Reshaping a nanobody against a Nitratifractor hydrolase

The target is an alpha/beta hydrolase from Nitratifractor, possibly one domain of a larger protein, and the binder is a nanobody.

Target sequence: MIYFSGFALRGEERLFAPWLIESDYAVAGFSYGAIKALEFALNHRGRLDRLLLFSPAFFQTRPKRFVKMQLEAFHRDPELYRRRFLENVAYPAKIDLSPYLHGGSEEELEELLRYRWEEEKLKRIMQRGTIVEVFIGERDRIIDAKGALEFFTPLATATYHFREAGHVLITE

Starting nanobody: DVQLQESGGGLVQAGGSLRLSCAASGSILSLNLVGWWRQAPGKEREFVARIDNRGLKALADSVKGRFTISIDSAENTLALQMNRLKPEDTAVYYCFAYDGREYWGQGTQVTVSS

Predicted structure:
């Protein structure tokens, strides 16, 4: 299975192990990686049975000033930004994500904040026979979880929402 | 807390069949996802199959076409029908459930002899 990591992370896919599928015909992505997973699925020419989107990076409902504020904060102090980001990713769980910290450039941050999810891309993927499953925590401090639920629920094959979980889908 | 108890394991010849069952202490349909994982000696635990409360299924490539996962709502059980068993299917099989928290059964041994 192909997995795309979230912003500034590597190796975190183990956190999603209960939902990952042991298949050569599955692709998954977390947060920023969900964008990459969708674009991979859209451009894939072979058989693809399953697309798994974990806490997809959904910001298109945010005002333009939000994006500017995030990019300015990153530019000012990238290391502080990444540390605060990981704290919010872990919320409400108290897990330490620093072992997974890797990369996370301003270019990648801008790309994920400005990405627009399009209904037609999802429809095209599903028309090719791909099952699309979306996983969203309602207490997510990173993405617009409410907006994401409204967008994905009528489009995806299944959307699983977790009332007590945040971005990494863990309640503790 | 959800408690899970597996049954139906045993010794079977290659090509044979077994049916595993998992009883849950609460309503199985109130869980987001339920499924089966397995662990062979000296190996990491691996995904076998899962089913959500709508009946949407996923199976590992290694078991597709041979294994069937289902929920019996009347008996409040999760089942795994295993057909055309191979020696490679020998493992401890664990019932798994998730509702924001992971729940695991204690496991049942399946041994496939050649």
């Amino acid at each position: 299975m192909i997995y795309f990591s979230g912003f500034a992370l590597r190796g975190e896919e183990r956190l999603f192990a209960p939902w990952l599928i042991e298949s050569d015909y599955a692709v998954a992505g977390f947060s920023y990686g969900a964008i990459k997973a969708l674009e991979f699925a859209l451009n894939h020419r072979g058989r693809l049975d399953r697309l798994l989107l974990f806490s997809p990076a959904f910001f298109q409902t945010r005002p333009k000033r939000f994006v500017k504020m995030q990019l300015e904060a990153f530019h000012r102090d990238p290391e502080l930004y990444r540390r605060r980001f990981l704290e919010n990713v872990a919320y409400p769980a108290k897990i330490d994500l620093s072992p997974y910290l890797h990369g996370g450039s301003e270019e990648e941050l801008e790309e994920l904040l400005r990405y627009r999810w399009e209904e037609e891309k999802l429809k095209r993927i599903m028309q090719r026979g791909t099952i699309v499953e979306v996983f969203i925590g309602e207490r997510d401090r990173i993405i617009d979880a409410k907006g994401a639920l409204e967008f994905f629920t009528p489009l995806a094959t299944a959307t699983y929402h977790f009332r007590e979980a945040g971005h990494v889908l863990i309640t503790e | 807390d959800v408690q899970l108890q597996e049954s139906g394991g045993g010794l079977v010849q290659a090509g044979g069949s077994l049916r595993l069952s998992c009883a849950a202490s609460g309503s199985i349909l109130s869980l987001n996802l339920v499924g089966w994982w397995r662990q062979a000696p000296g190996k990491e635990r691996e995904f076998v199959a899962r089913i959500d409360n709508r009946g949407l299924k996923a199976l590992a490539d290694s078991v597709k076409g041979r294994f069937t996962i289902s929920i019996d709502s009347a008996e409040n059980t999760l089942a795994l029908q295993m057909n055309r068993l191979k020696p490679e299917d020998t493992a401890v099989y664990y019932c798994f459930a998730y509702d924001g928290r992971e729940y695991w059964g204690q496991g049942t041994q399946v041994t496939v002899s050649s």

The site spans the target's helical Pro18 and Trp19, the following loop, strands bearing Glu133, Tyr160 and Phe162, and the tail around Thr171. Numbering is sequential along each chain, without an antibody scheme. All structures here are computed, and each outcome reflects how a prediction model rates the interface, with nothing measured. Every round alters the working design, the best nanobody so far.

What happens when CDR3 goes from tyrosine 98 to alanine? Predicted affinity rises, and the change is kept. Tyrosine lay against the target's Trp19 and Phe162 and hydrogen-bonded to its Leu169 backbone. Alanine retains only Trp19, while the binder's Asn32 gains a hydrogen bond to the target's His161 backbone. The smaller residue may let the loops settle differently.

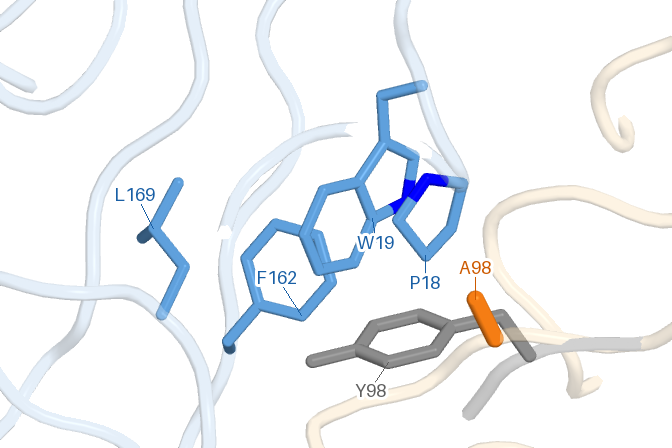
Tyrosine 98 to alanine, old side chain gray and new orange, with target Pro18, Trp19, Phe162 and Leu169 in blue. In every panel, a dashed line is a polar contact in that particular model; only those that persist from model to model count as bonds in the text.

How about asparagine 32 to tyrosine in CDR1, with leucine 56 to isoleucine in CDR2? The modelled interaction gets much weaker. Asn32 had its backbone bond, and Leu56 rested on the target's Ile131, Glu133 and Thr157. The variant cannot be placed reliably, so what replaces those contacts is unknown.

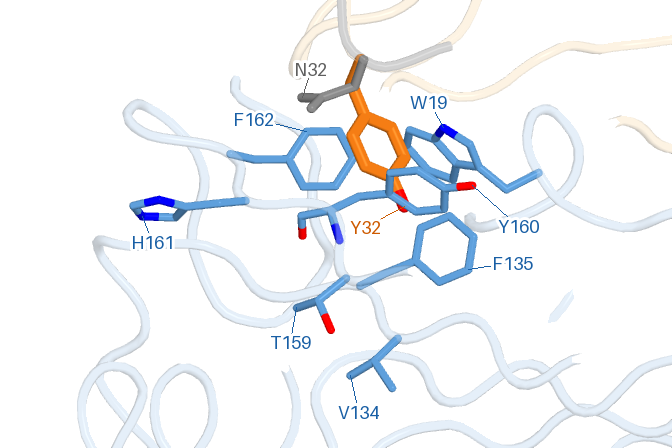
Asparagine 32 to tyrosine, overlaid on the earlier pose near target Trp19, His161 and Phe162.

What about asparagine 32 to isoleucine, leucine 56 to arginine, lysine 57 to valine and alanine 98 to leucine? Predicted affinity falls steeply, with no dependable pose. Isoleucine cannot make Asn32's side-chain hydrogen bond, and arginine brings charge to a packing position, but neither can be singled out.

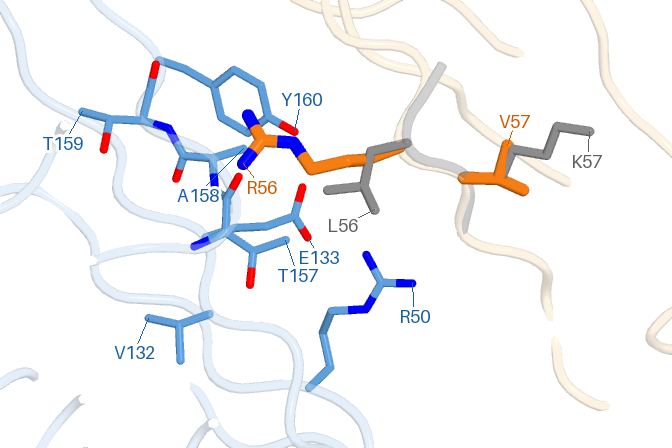
Leucine 56 to arginine and lysine 57 to valine, overlaid on the earlier pose near target Arg50, Glu133 and Thr157.

How does asparagine 32 to tyrosine fare alongside alanine 98 to phenylalanine? The pair is expected to hurt badly. Rings replace small residues that touched the target's His161 and Trp19, and the binder's position becomes uncertain.

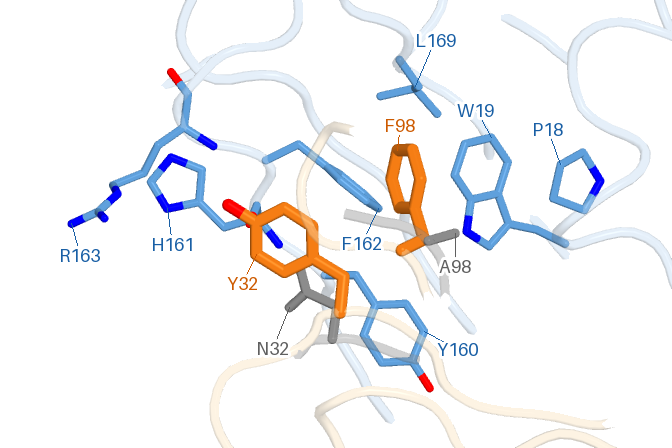
Alanine 98 to phenylalanine and asparagine 32 to tyrosine, overlaid on the earlier pose near target Trp19 and Phe162.

What follows from asparagine 32 to aspartate, leucine 33 to arginine, glycine 100 to phenylalanine and glutamate 102 to tyrosine? Predicted affinity drops sharply, and no convincing complex emerges. Leu33 sat against the target's Trp19, Phe135 and Tyr160, an aromatic patch that may suit a charge poorly. Gly100's backbone bonding to target Thr171 and Glu102's contact with target Pro18 could also be disturbed.

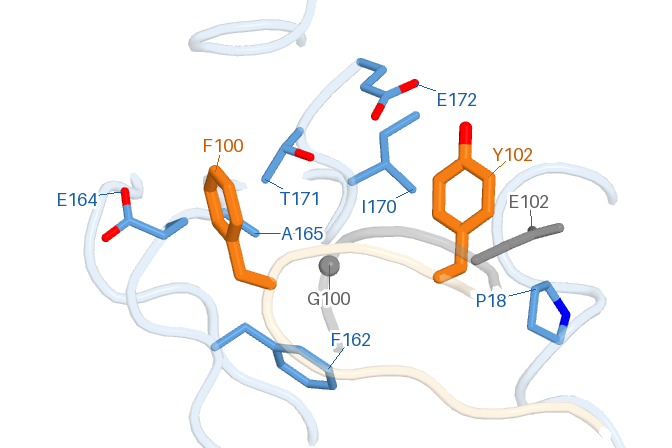
Glycine 100 to phenylalanine and glutamate 102 to tyrosine, overlaid on the earlier pose near target Pro18 and Thr171.

And asparagine 32 to tyrosine with arginine 54 to glutamine in CDR2? This is expected to reduce affinity greatly. The old residues hydrogen-bonded to the target backbone at His161 and Thr157, and the new arrangement is too uncertain to interpret.

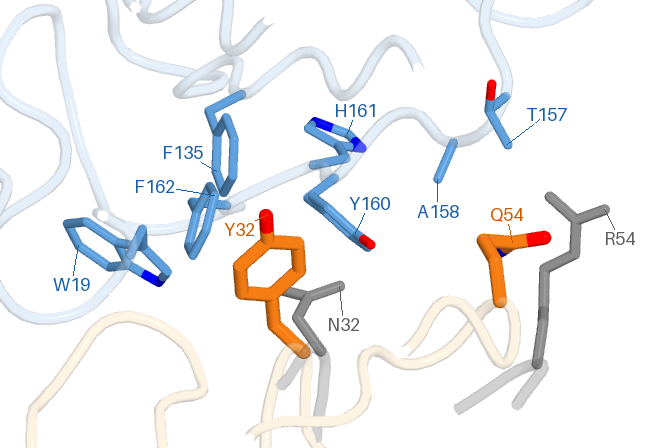
Asparagine 32 to tyrosine and arginine 54 to glutamine, overlaid on the earlier pose near target Thr157 and His161.

What if CDR2 takes arginine 50 to serine and leucine 56 to valine? The modelled interaction weakens severely, leaving no trustworthy pose. The binder's Arg50 formed a salt bridge with the target's Glu133 and a hydrogen bond to its Trp19 backbone. Serine is uncharged and probably too short to do either job.

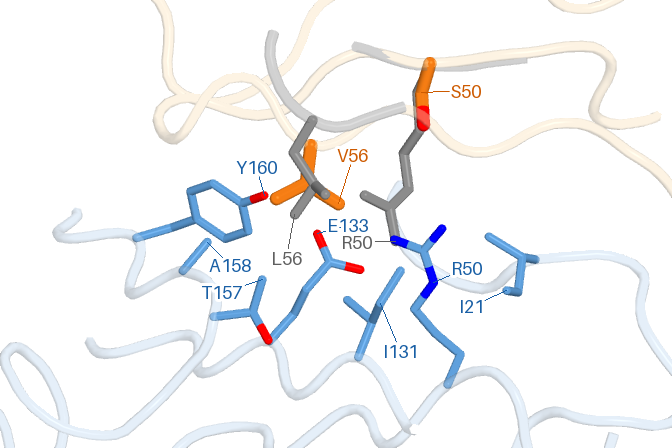
Arginine 50 to serine and leucine 56 to valine, overlaid on the earlier pose near target Ile21 and Glu133.

What comes of asparagine 32 to tyrosine, aspartate 52 to serine, arginine 54 to glutamine and alanine 98 to phenylalanine together? Predicted affinity rises, and this becomes the working design. Tyr32 trades a hydrogen bond for packing against the target's Trp19 and Phe162, and Phe98 covers its Pro18 and Trp19. Ser52 keeps aspartate's hydrogen bond to target Tyr160, while Gln54 bonds to the target backbone at Thr159 instead of Thr157.

Only Ser52 is new, as the other changes appeared in pairs that scored badly. Removing a charge beside the target's Tyr160 may let them fit, but serine is never tried alone.

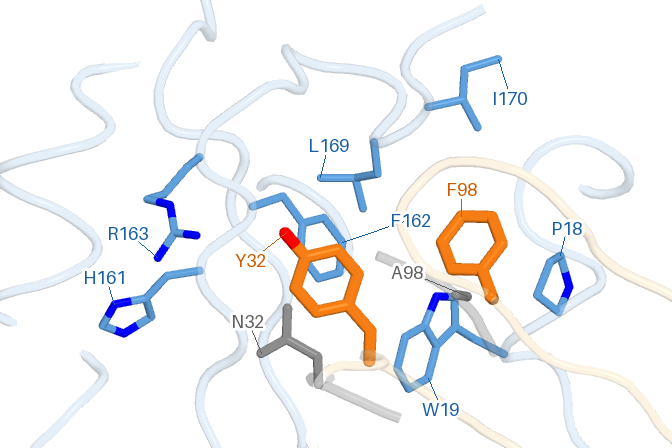
Asparagine 32 to tyrosine and alanine 98 to phenylalanine, with target Pro18, Trp19 and Phe162.

Where do tyrosine 32 to glutamate and leucine 56 to arginine lead? They are expected to hurt greatly, and the pose is unreliable. Both put charges where neutral side chains packed, Tyr32 on the target's aromatic rings and Leu56 on its Glu133, Thr157 and Ala158.

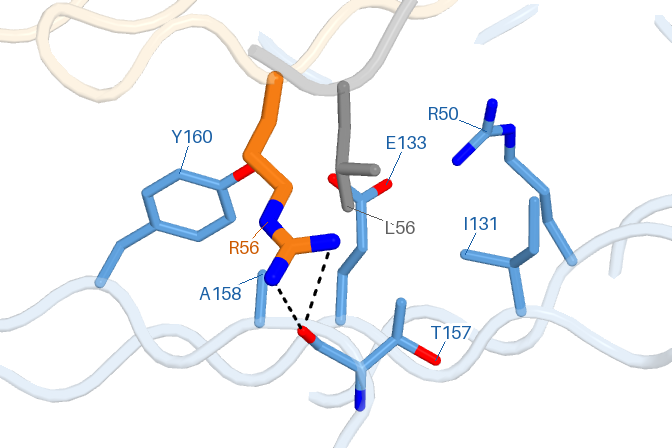
Leucine 56 to arginine, with target Glu133, Thr157 and Ala158.

What do leucine 31 to phenylalanine and leucine 33 to valine do in CDR1? The modelled interaction gets stronger, and both are carried forward. Position 31 has no persistent target contact either way. Val33 stays on the target's Trp19 but leaves its Pro18, and the binder's Phe98 moves off that tryptophan. These contacts do not explain the gain.

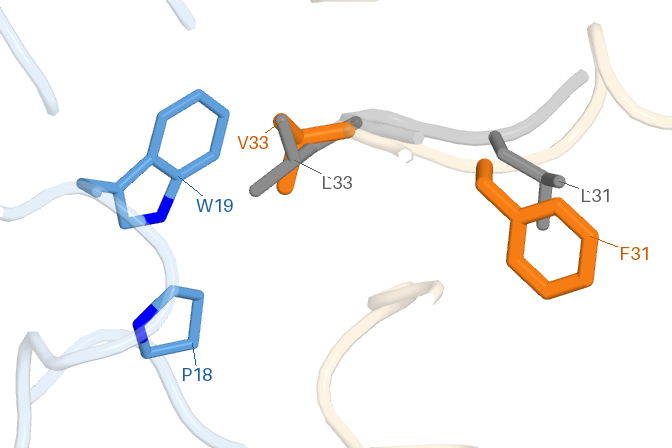
Leucine 33 to valine and leucine 31 to phenylalanine, with target Pro18 and Trp19.

How about arginine 50 to leucine with phenylalanine 98 to methionine? Predicted affinity falls a long way, and the binder finds no clear placement. Leucine cannot supply the salt bridge or side-chain hydrogen bond, and methionine removes a ring from the target's Pro18 and Ile170.

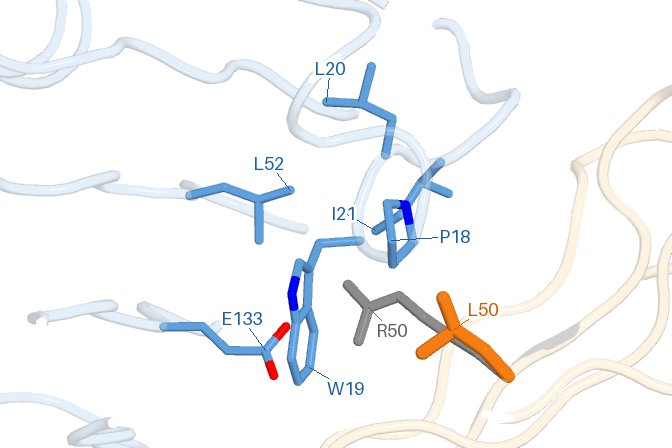
Arginine 50 to leucine, overlaid on the earlier pose near target Trp19, Ile21 and Glu133.

What is the effect of arginine 50 to phenylalanine and glutamine 54 to isoleucine? They are expected to reduce affinity markedly. No pose is dependable, but neither nonpolar side chain could reproduce the old hydrogen bonds to the target's Trp19 and Thr159 backbone.

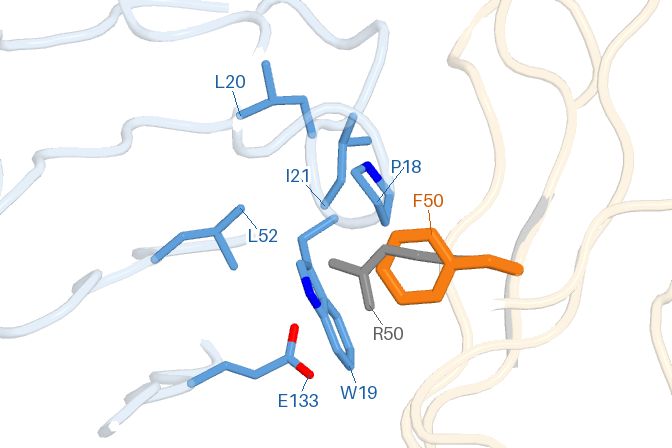
Arginine 50 to phenylalanine, overlaid on the earlier pose near target Trp19, Ile21 and Glu133.

What about glutamine 54 to glutamate, leucine 56 to valine, phenylalanine 98 to serine and arginine 101 to valine? The modelled interaction gets far weaker. Glu54 loses the bond to the target's Thr159, plausibly because it cannot donate one, and Val56 leaves target Thr157. In CDR3, Ser98 only grazes target Trp19, Val101 gives up a salt bridge to target Glu172, and Gly100 loses its backbone pairing with target Thr171.

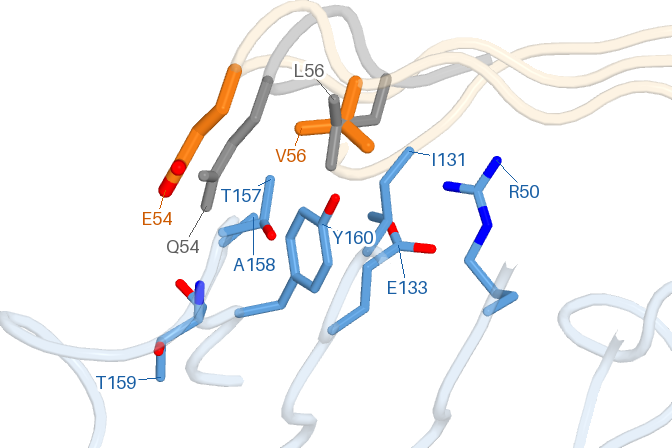
Leucine 56 to valine and glutamine 54 to glutamate, with target Glu133, Thr157 and Thr159.

How does CDR3 respond to glycine 100 to tyrosine and glutamate 102 to aspartate? Predicted affinity holds about level, so the working design stands. Tyr100 spreads over the target's Phe162, Glu164, Ala165 and Thr171 and hydrogen-bonds to its backbone at Arg163 and Glu164. But glycine's bonds to Thr171 go, Asp102 hardly reaches target Pro18, and Phe98 leaves target Ile170. Gains and losses may cancel.

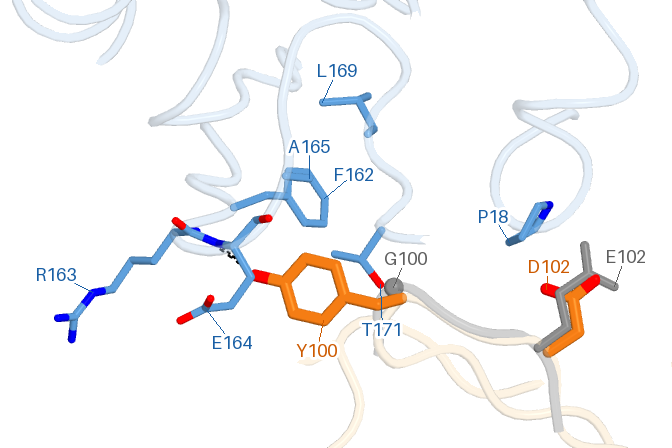
Glycine 100 to tyrosine and glutamate 102 to aspartate, with target Pro18, Phe162, Glu164 and Thr171.

And lysine 57 to threonine with glutamate 102 to leucine? The pair is expected to enhance affinity, and both are kept. Position 57 still bonds through its backbone to the target's Arg50, and position 102 still rests on target Pro18. Leucine may suit the nonpolar proline better, or losing lysine may ease repulsion near that arginine.

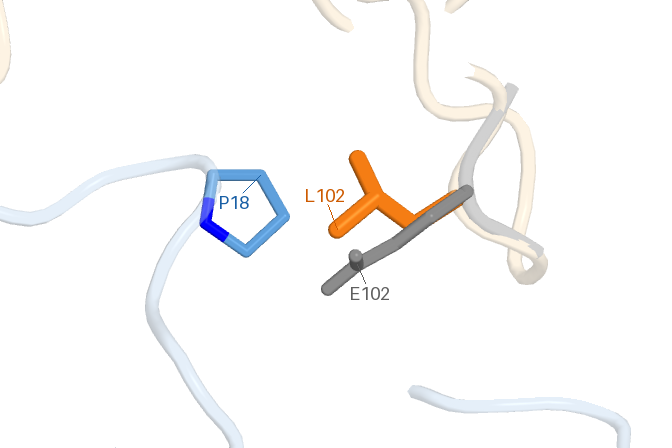
Glutamate 102 to leucine, beside target Pro18.

What happens with arginine 50 to lysine and phenylalanine 98 to tryptophan? Predicted affinity falls sharply. Lys50 keeps the bond to the target's Trp19 backbone but loses its Glu133 salt bridge and Ile21 contact. Trp98 touches more of the target, yet Leu102 comes off target Pro18 and Leu56 off target Thr157. Lysine's shorter reach or tryptophan's bulk could be responsible.

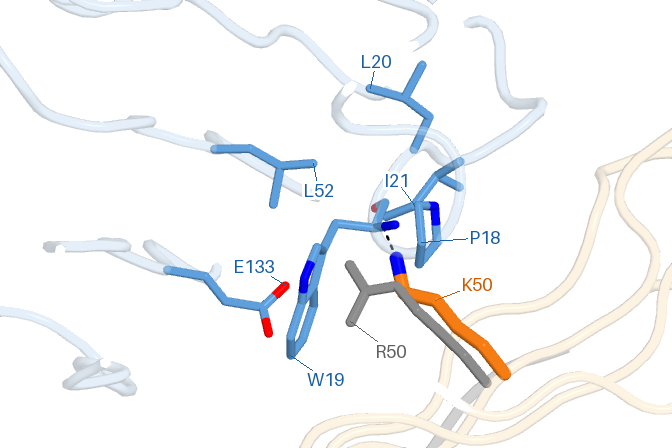
Arginine 50 to lysine, with target Trp19, Ile21 and Glu133.

What of leucine 56 to valine with leucine 102 to proline? The modelled interaction is essentially unchanged, and neither is adopted. Val56 keeps the target's Glu133 but not its Thr157, and Pro102 has no lasting contact. Those lost contacts seem dispensable here, which suggests valine was not the main problem in earlier rounds.

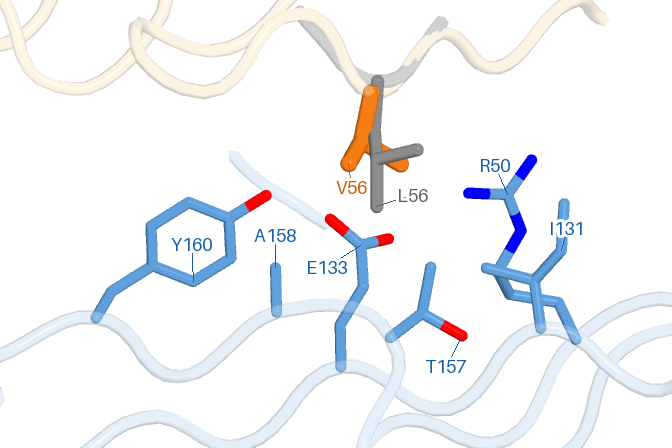
Leucine 56 to valine, with target Glu133 and Thr157.

The best design overall is the one that gained Thr57 and Leu102, and it also carries Phe31, Tyr32, Val33, Ser52, Gln54 and Phe98. Its modelled interface is confident, and its predicted affinity is far above the starting nanobody's.

Final nanobody: DVQLQESGGGLVQAGGSLRLSCAASGSILSFYVVGWWRQAPGKEREFVARISNQGLTALADSVKGRFTISIDSAENTLALQMNRLKPEDTAVYYCFAFDGRLYWGQGTQVTVSS

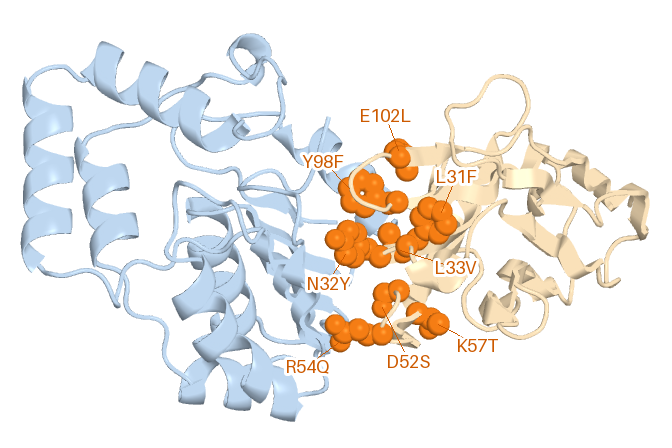
The final complex, target pale blue and binder pale orange, with side chains that differ from the start as orange spheres.

The predictions favor nonpolar cover for the target's Pro18, Trp19 and Phe162, supplied by the binder's Tyr32, Val33, Phe96, Phe98 and Leu102. They favor arginine at binder position 50, bridging the target's Trp19 backbone and Glu133: every replacement does badly, though always alongside another change. Neutral polar residues at 52 and 54 suit the target's Tyr160 and Thr159, and appear with Tyr32 in all its favorable designs. The framework's Phe47, Asp61 and Lys64 meet the target's Ile21 to Asp24 and Asp49 and go untested.

Binder positions 56, 100 and 102 look more tolerant. The predictions argue against charges at 32, 33 or 56, and against giving up hydrogen bonds along the target's backbone with nothing in return. They favor judging changes in combination, since extra bulk or extra contact does not reliably strengthen the modelled interaction.